The target is a sulfotransferase family protein from Nocardioides.

Target sequence: MAERIYWHIGLPKTGTTYLQKILWNNREELERSGISLPAAGHRRSLWAALDLMGNTRLDRRHPDAPGSWERLCQELDSVEGTALLTHEFFCGATAQQVERAVARLAPAEIHVVITARDAAGMLTAGWQEHVKNGGVSTLREVAELAEPAEFGWWVWDLGQVVERWAGAVPAGRIHVLPMPERSEGPDQHWRNFAKVIGSDAVIEGAEAEANRSLGVVQAEALRRVNQKLRGFGRPVDRGVWIRGYLGEDHLARQHSERVRLEDDLLRDCRERSERAADLIERLGIQVVGSPDRLLVAPGEPSGRTLESVGADEVADALAGLVSTLVADVREERAANARSAAGTAPEPEARGVRRIRERVQSVISSARTDHQSSS

Starting minibinder sequence: MATVEDLKNALSDDERELVRRQYKERYGQDEIPSDDPREFADIYVDIFDEISINGDDDAEEVRRRFEEVLD

The two are predicted to dock like this:
Amino acid sequence: MAERIYWHIGLPKTGTTYLQKILWNNREELERSGISLPAAGHRRSLWAALDLMGNTRLDRRHPDAPGSWERLCQELDSVEGTALLTHEFFCGATAQQVERAVARLAPAEIHVVITARDAAGMLTAGWQEHVKNGGVSTLREVAELAEPAEFGWWVWDLGQVVERWAGAVPAGRIHVLPMPERSEGPDQHWRNFAKVIGSDAVIEGAEAEANRSLGVVQAEALRRVNQKLRGFGRPVDRGVWIRGYLGEDHLARQHSERVRLEDDLLRDCRERSERAADLIERLGIQVVGSPDRLLVAPGEPSGRTLESVGADEVADALAGLVSTLVADVREERAANARSAAGTAPEPEARGVRRIRERVQSVISSARTDHQSSS
Amino acid sequence: MATVEDLKNALSDDERELVRRQYKERYGQDEIPSDDPREFADIYVDIFDEISINGDDDAEEVRRRFEEVLD
């Protein structure tokens, strides 16, 4: 059994992909420095988290997915020294599941690591993720949903997560890492994480890339497009055509204000954030970084509410989208005509032609009859 | 002997693009760095599955297709 386990449990939308990318790309250097990363890759930690939380559909994912939590524990049984375990879904475990997990890992010294942000940031990021995945719910509807274990306030509310985990792990072994401001530097989140896990390893690629959220008008426009899409329900359709093509390649290139919460939702998020921060302080839980980042910023919030978005603004964003889609189809037809004439495409035209071919397939399916979503 | 190219040819353009986008987001690279077809298949299915949070059968279908190619 490992002597010490750093267990990064979440929260979702708190720079977990950024940190996991660093860990994965530098795994050998971390292991040479004495930090073992069992269950290599993101997927096996996902299966272990879902298995711990009693997900009943694991056998439908992969024949090896059932029993993944116990297999991860058996890997940890073989570790000498320090291990690191990371997946943002672990935070969704019930207090009983956490208690059983801690008991199974005895006598390891368990350190729980929680990357966090204020509740307004969590709700906003969660709603944009829902829309980018083909969701049609409004931000208010998402804020009011019953809590699934992997989504909603069950995992977005730092105070609720701390209450469940602090029952099984001593407060002195819980570490909260607020997401840094961009002004603190592109590697500050990694530096805070490395400090907690005691790593001095020389790490490549520690600079965070800007993760661009959609402007308020573009996020609402995408939500309305999702209401009209038919046959786009598969992961391939959501990942390639909704998130990738409509979102990243088109709507993310438009500009509008950030999403601002309505006053009642913002007030609820402020209260949730203040209760979480008060709990952390009362329990003596270590905060690595700026504690103020756990609170909703004081003063007038920036951005625009979804309720302030006018139908004309959405129509203009959609007209812009359609114009760029038409340009893509026109370019694809030109590229196909060059290939049909027996002229070898230029290197960049080949890449463009592949993209244009995917666009044409989607458009044709939407116009005539959807035969396949892939 | 099946190759990585044989596995890629068993995928749709959309399936290949999905994994490329996700691999780049997670690891910062456009391509899975493996010439071993068994390792490529496992990594590919792993990445495809991570976006299927609600137990979508699509990753299992790709896995079965790869086993037929490797067989």

All structures here, and all gains, losses and neutral effects, are computed rather than measured.

The first mutant has methionine in place of Glu17, a residue in the binder's second helix that rests against the target's Val240. With this replacement, the predicted verdict for binding is impairment, and the starting design remains the incumbent. The mutant cannot be placed reliably on the target, so its contacts offer no explanation.

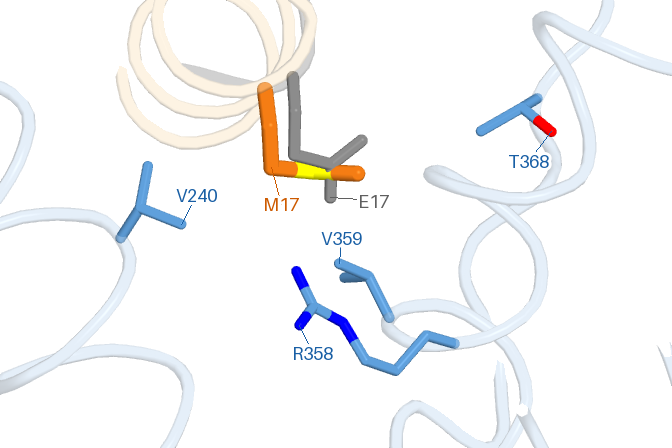
Methionine in place of binder Glu17, with the old side chain gray, the new one orange, and target Val240, Arg358, Val359 and Thr368 blue. Here and below, any dashes link polar atoms that lie close in one sampled model; only those that persist from model to model count as bonds in the text.

Next comes isoleucine in place of Glu50, which sits in the binder's third helix and only grazes the target's Leu46. Predicted binding resembles that of the incumbent, and the replacement is not kept. The isoleucine lies against target His42, and the binder shifts. Its Arg26 gains a hydrogen bond to target Gln20, while its Asp14 nears the similarly charged target Asp237, so gains and costs may cancel.

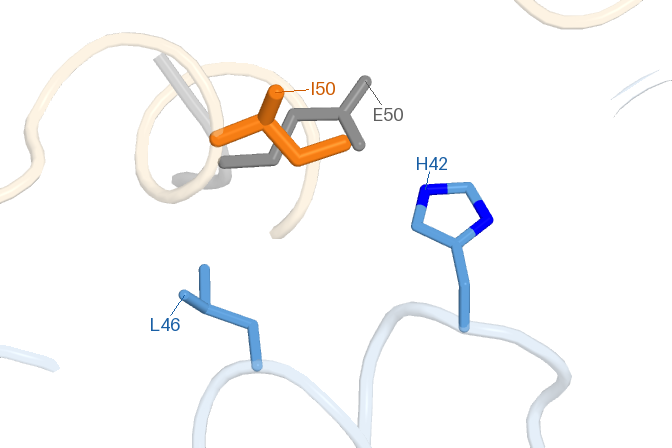
Isoleucine in place of binder Glu50, with target His42 and Leu46.

In the binder's second helix, phenylalanine goes in place of Glu25, which lightly brushes target Thr17 and Lys21. The computed verdict: binding is much worse, and the glutamate stays. No dependable bound arrangement emerges. A bulky aromatic ring may be hard to fit beside these polar residues, but there are no contacts to confirm it.

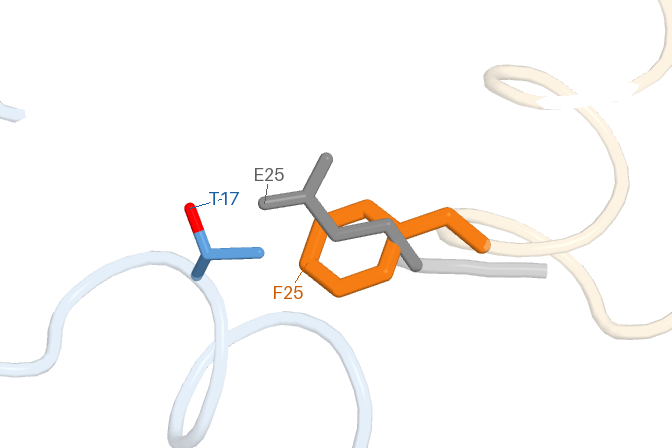
Phenylalanine in place of binder Glu25, with target Thr17.

The same helix takes tyrosine in place of Asp14, which touches target Val236 and Trp241 and hydrogen-bonds to the latter. If tyrosine is introduced, the expected result is a large impairment, so the incumbent stands. The modelled complex is too uncertain to read. Possibly the long ring cannot reproduce the hydrogen bond that the short aspartate accepts from the tryptophan.

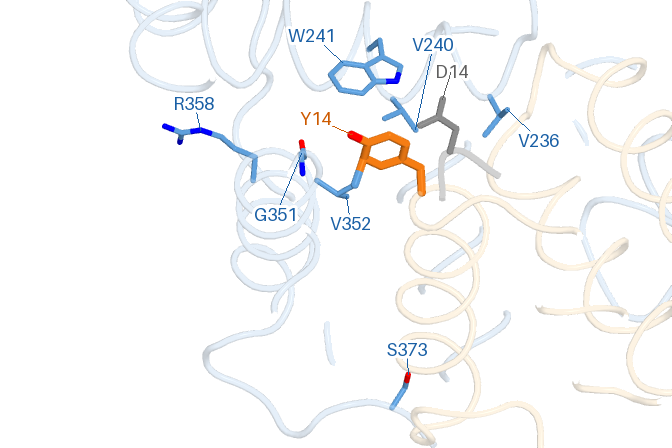
Tyrosine in place of binder Asp14, with target Val236, Val240, Trp241, Gly351, Val352, Arg358 and Ser373.

The next mutant carries methionine in place of Glu60, in the binder's fourth helix, where the glutamate scarcely reaches target Arg61 and Pro63. Its predicted binding surpasses that of the incumbent, and it takes over that role. Methionine settles against target Arg60 and Arg61, probably because a flexible nonpolar side chain suits the hydrocarbon stems of arginines. The binder also moves, which may contribute: its Glu25 and Asp49 gain packing against target Thr17 and Trp47, respectively, while its Ile51 and Asp58 lose packing against target Pro235 and Arg234.

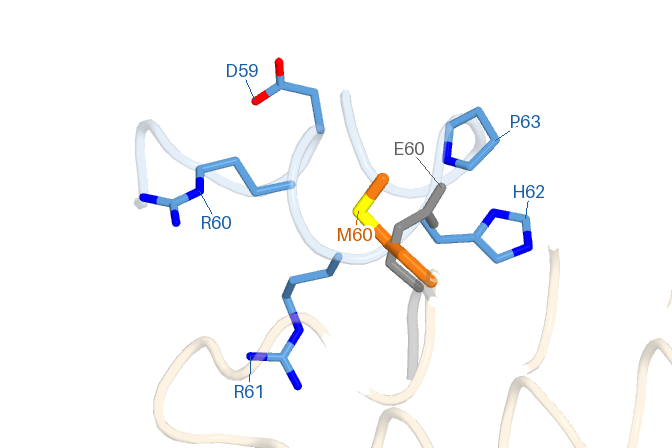
Methionine in place of binder Glu60, with target Asp59, Arg60, Arg61, His62 and Pro63.

On this background comes asparagine in place of Asp56, a binder loop residue that leans on target Pro235 and forms a salt bridge with target Arg238. The modelled verdict: binding improves, and the double mutant becomes the incumbent. Asparagine keeps the proline contact but gives up the salt bridge. The binder shifts so that its Ile51 and Ser52 meet target Pro235, while its Leu18 leaves that residue. A neutral side chain may let the loop fit around the proline well enough to outweigh the lost charge pair.

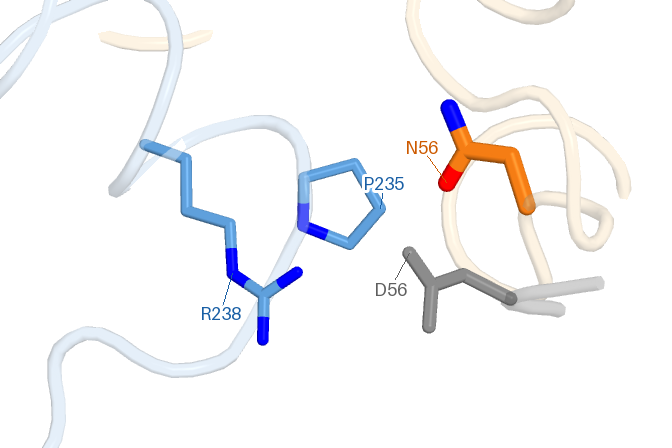
Asparagine in place of binder Asp56, with target Pro235 and Arg238.

Another mutant puts tryptophan in place of Leu18, which extends from the binder's second helix onto target Val236, Gly239 and Val240. With tryptophan there, the prediction is severe impairment, and leucine is retained. The ring touches the same residues, but the binder is displaced. Its Tyr27 trades target His42 for Trp24, and its Glu25 loses a backbone hydrogen bond to target Lys21. The patch seems to accept extra bulk only at the expense of contacts elsewhere.

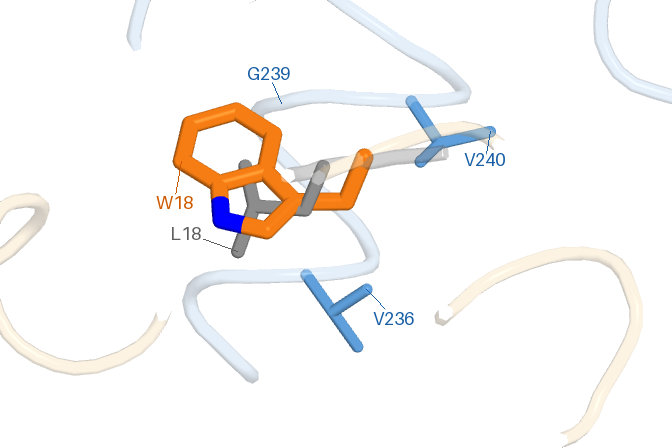
Tryptophan in place of binder Leu18, with target Val236, Gly239 and Val240.

The binder's third helix now receives threonine in place of Asp49. The aspartate nestles against target Trp47 and Arg61, making a hydrogen bond to the former and both a salt bridge and a backbone hydrogen bond to the latter. This mutant trails the incumbent in predicted binding and is dropped. Threonine preserves these contacts except the salt bridge, and also reaches target His62. The missing charge is the likely cost, though binder Tyr27 also loses its hydrogen bond to target His42.

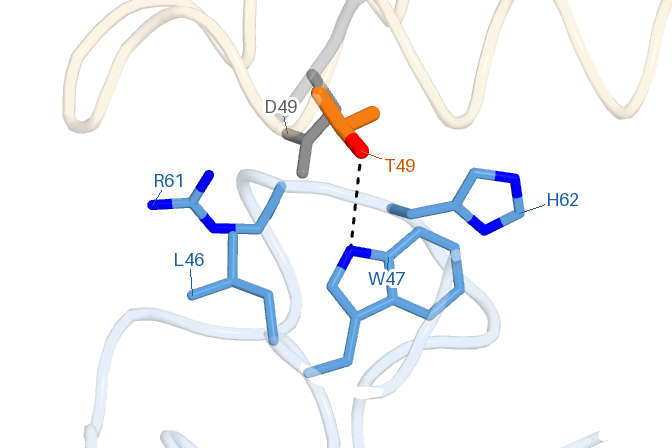
Threonine in place of binder Asp49, with target Leu46, Trp47, Arg61 and His62.

Asparagine in place of Asp49 gives the binder an amide of similar shape at the same site beside target Trp47 and Arg61. The computed verdict: binding worsens, and aspartate stays. Asparagine still touches both residues and hydrogen-bonds to the arginine's backbone, but lacks the salt bridge and the hydrogen bond to the tryptophan. A new salt bridge from binder Asp57 to target Arg60 apparently does not compensate. Together, the two neutral replacements suggest that the negative charge matters here.

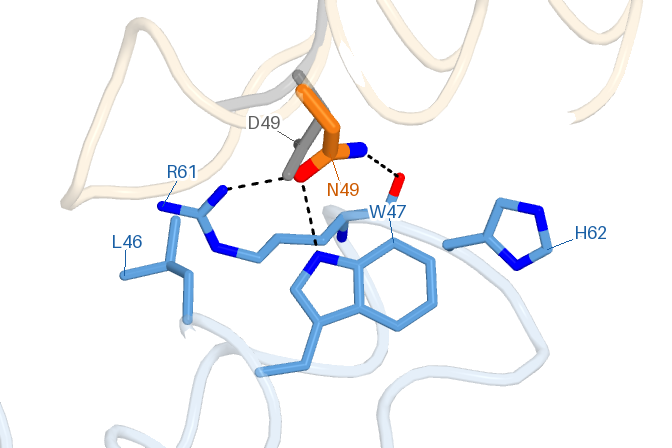
Asparagine in place of binder Asp49, with target Leu46, Trp47, Arg61 and His62.

Next is lysine in place of Arg26, a second-helix binder residue that in the incumbent only skims target Lys21. If lysine is introduced, essentially no change in binding is predicted, and arginine remains. Lysine makes only glancing contact with target Lys21 and Arg43, as suits a peripheral position where one positive side chain can probably stand in for another.

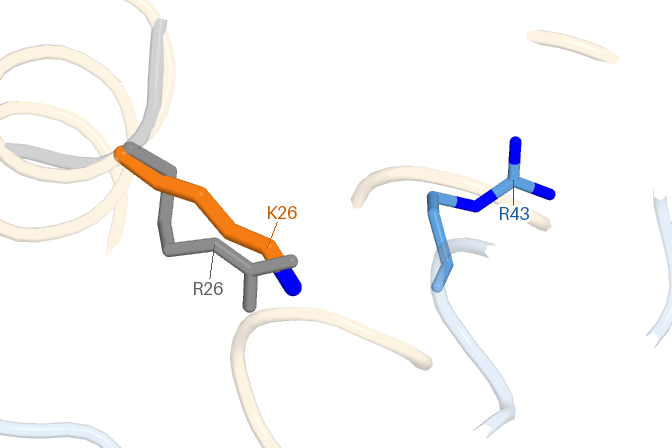
Lysine in place of binder Arg26, with target Arg43.

Glutamate in place of Arg26 reverses the binder's charge at that faint contact with target Lys21. Computed binding falls behind that of the incumbent, so the mutant is set aside. Glutamate hardly reaches the lysine and forms no salt bridge, while neighbouring binder Glu25 loses its backbone hydrogen bond to that residue. The reversal may unsettle this part of an already acidic binder.

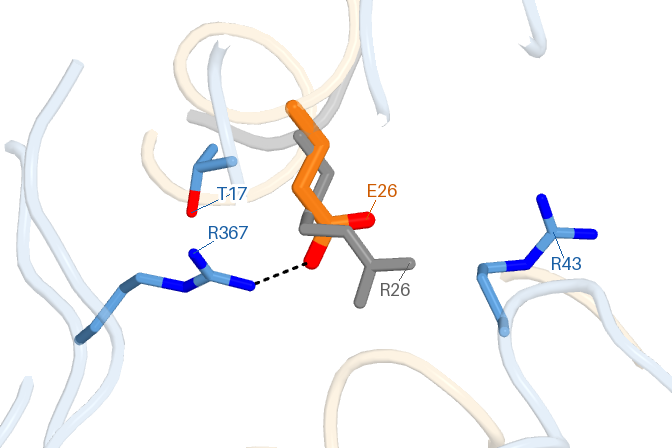
Glutamate in place of binder Arg26, with target Thr17, Arg43 and Arg367.

A binder loop takes methionine in place of Glu31, which has no persistent contact with the target. The predicted verdict: binding worsens, and the incumbent is unchanged. Methionine finds no lasting partner either, and binder Asp58 gains a hydrogen bond to the backbone of target Val236. The contacts do not explain the decline.

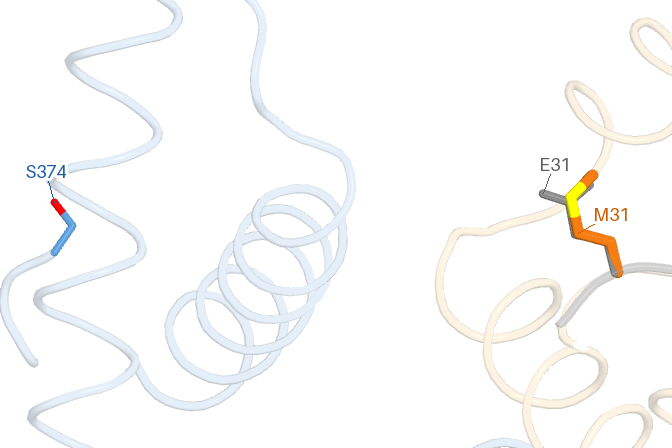
Methionine in place of binder Glu31, with target Ser374.

In the binder's third helix, asparagine goes in place of Asp46, which lies against target Arg43 and Arg44 and forms salt bridges with both. With this replacement, the expected verdict is impairment, so aspartate is kept. The amide only brushes the arginines, and in the shifted complex binder Asp49 loses its packing against target Trp47. Although binder Asp42 now pairs with target Arg44, these arginines appear better served by a negative charge at position 46.

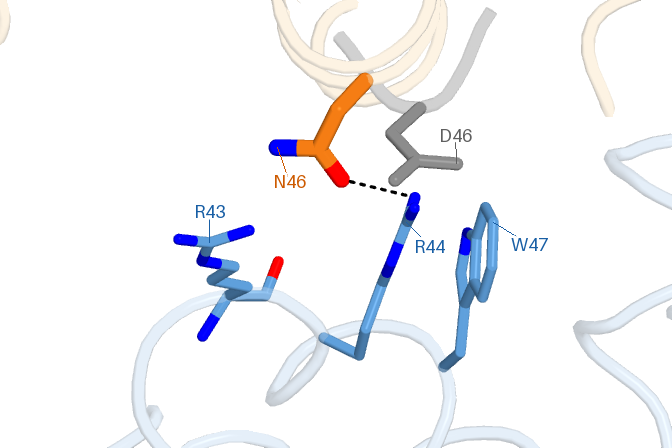
Asparagine in place of binder Asp46, with target Arg43, Arg44 and Trp47.

The following mutant has glutamine in place of Arg21, a second-helix binder residue that rests on target Gly244 and forms salt bridges with target Glu248 and Asp249. Its predicted binding trails far behind that of the incumbent, and it is discarded. Glutamine instead meets target Val359 and Gln360, while binder Asp14 and Glu17 lose their packing against target Trp241 and Val240. The long, positive arginine probably anchors the helix in a way that a shorter, neutral residue cannot.

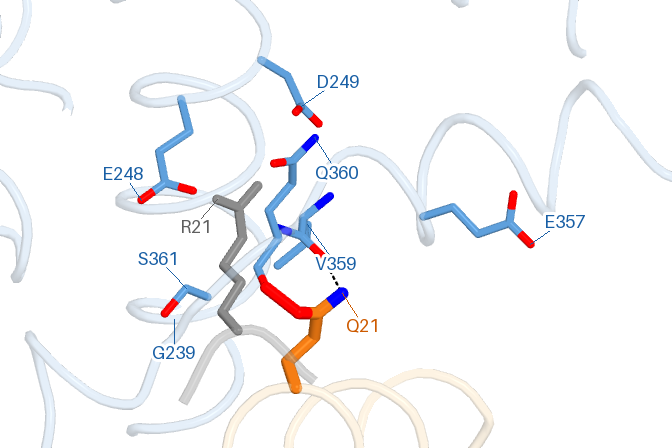
Glutamine in place of binder Arg21, with target Gly239, Glu248, Asp249, Glu357, Val359, Gln360 and Ser361.

Aspartate in place of Glu25 shortens a binder residue that now touches target Thr17, makes a backbone hydrogen bond to target Lys21 and sits near the negative target Glu209. The modelled verdict: binding holds steady, and glutamate stays. Aspartate keeps the backbone bond but loses both the threonine contact and the closeness to a like charge, effects that may offset each other.

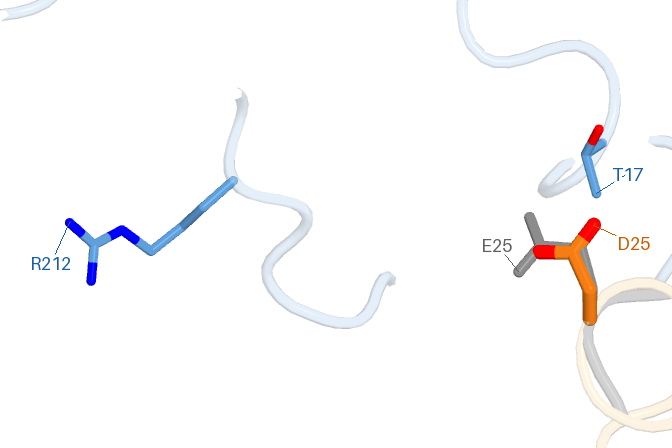
Aspartate in place of binder Glu25, with target Thr17 and Arg212.

The best design overall carries methionine in place of Glu60 and asparagine in place of Asp56. It is predicted to bind far better than the starting design, through a confidently modelled interface.

Final sequence: MATVEDLKNALSDDERELVRRQYKERYGQDEIPSDDPREFADIYVDIFDEISINGNDDAMEVRRRFEEVLD

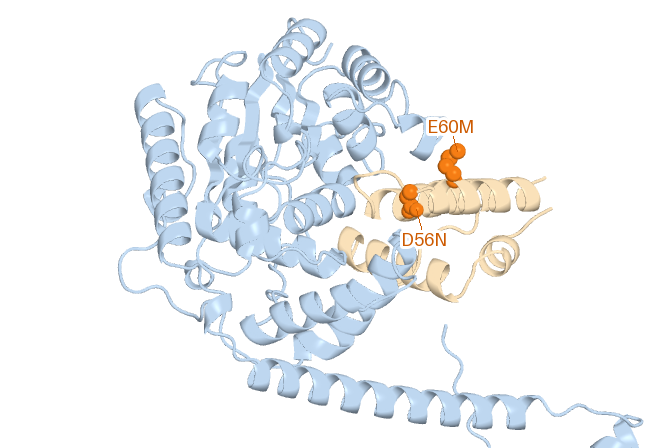
The whole final complex, with the target pale blue, the binder pale orange, and binder Asn56 and Met60 as orange spheres.

Against this target, the predictions favor well-placed charge pairs: binder Arg21 facing target Glu248 and Asp249, binder Asp46 facing target Arg43 and Arg44, and binder Asp49 facing target Arg61 beside Trp47. They also favor modestly sized side chains along the target stretch from Pro235 to Trp241, with binder Asp14 at the tryptophan, Glu17 and Leu18 over the valines, and a neutral Asn56 joining Ile51 and Ser52 at the proline. At binder position 60, they prefer a flexible nonpolar methionine lying along target Arg60, Arg61 and Pro63.

The predictions argue against large aromatic residues at binder positions 14, 18 and 25, and against neutralizing positions 21, 46 or 49. Methionine at 17 or 31 and glutamate at 26 are also disfavored, whereas aspartate at 25, lysine at 26 and isoleucine at 50 are tolerated without predicted benefit.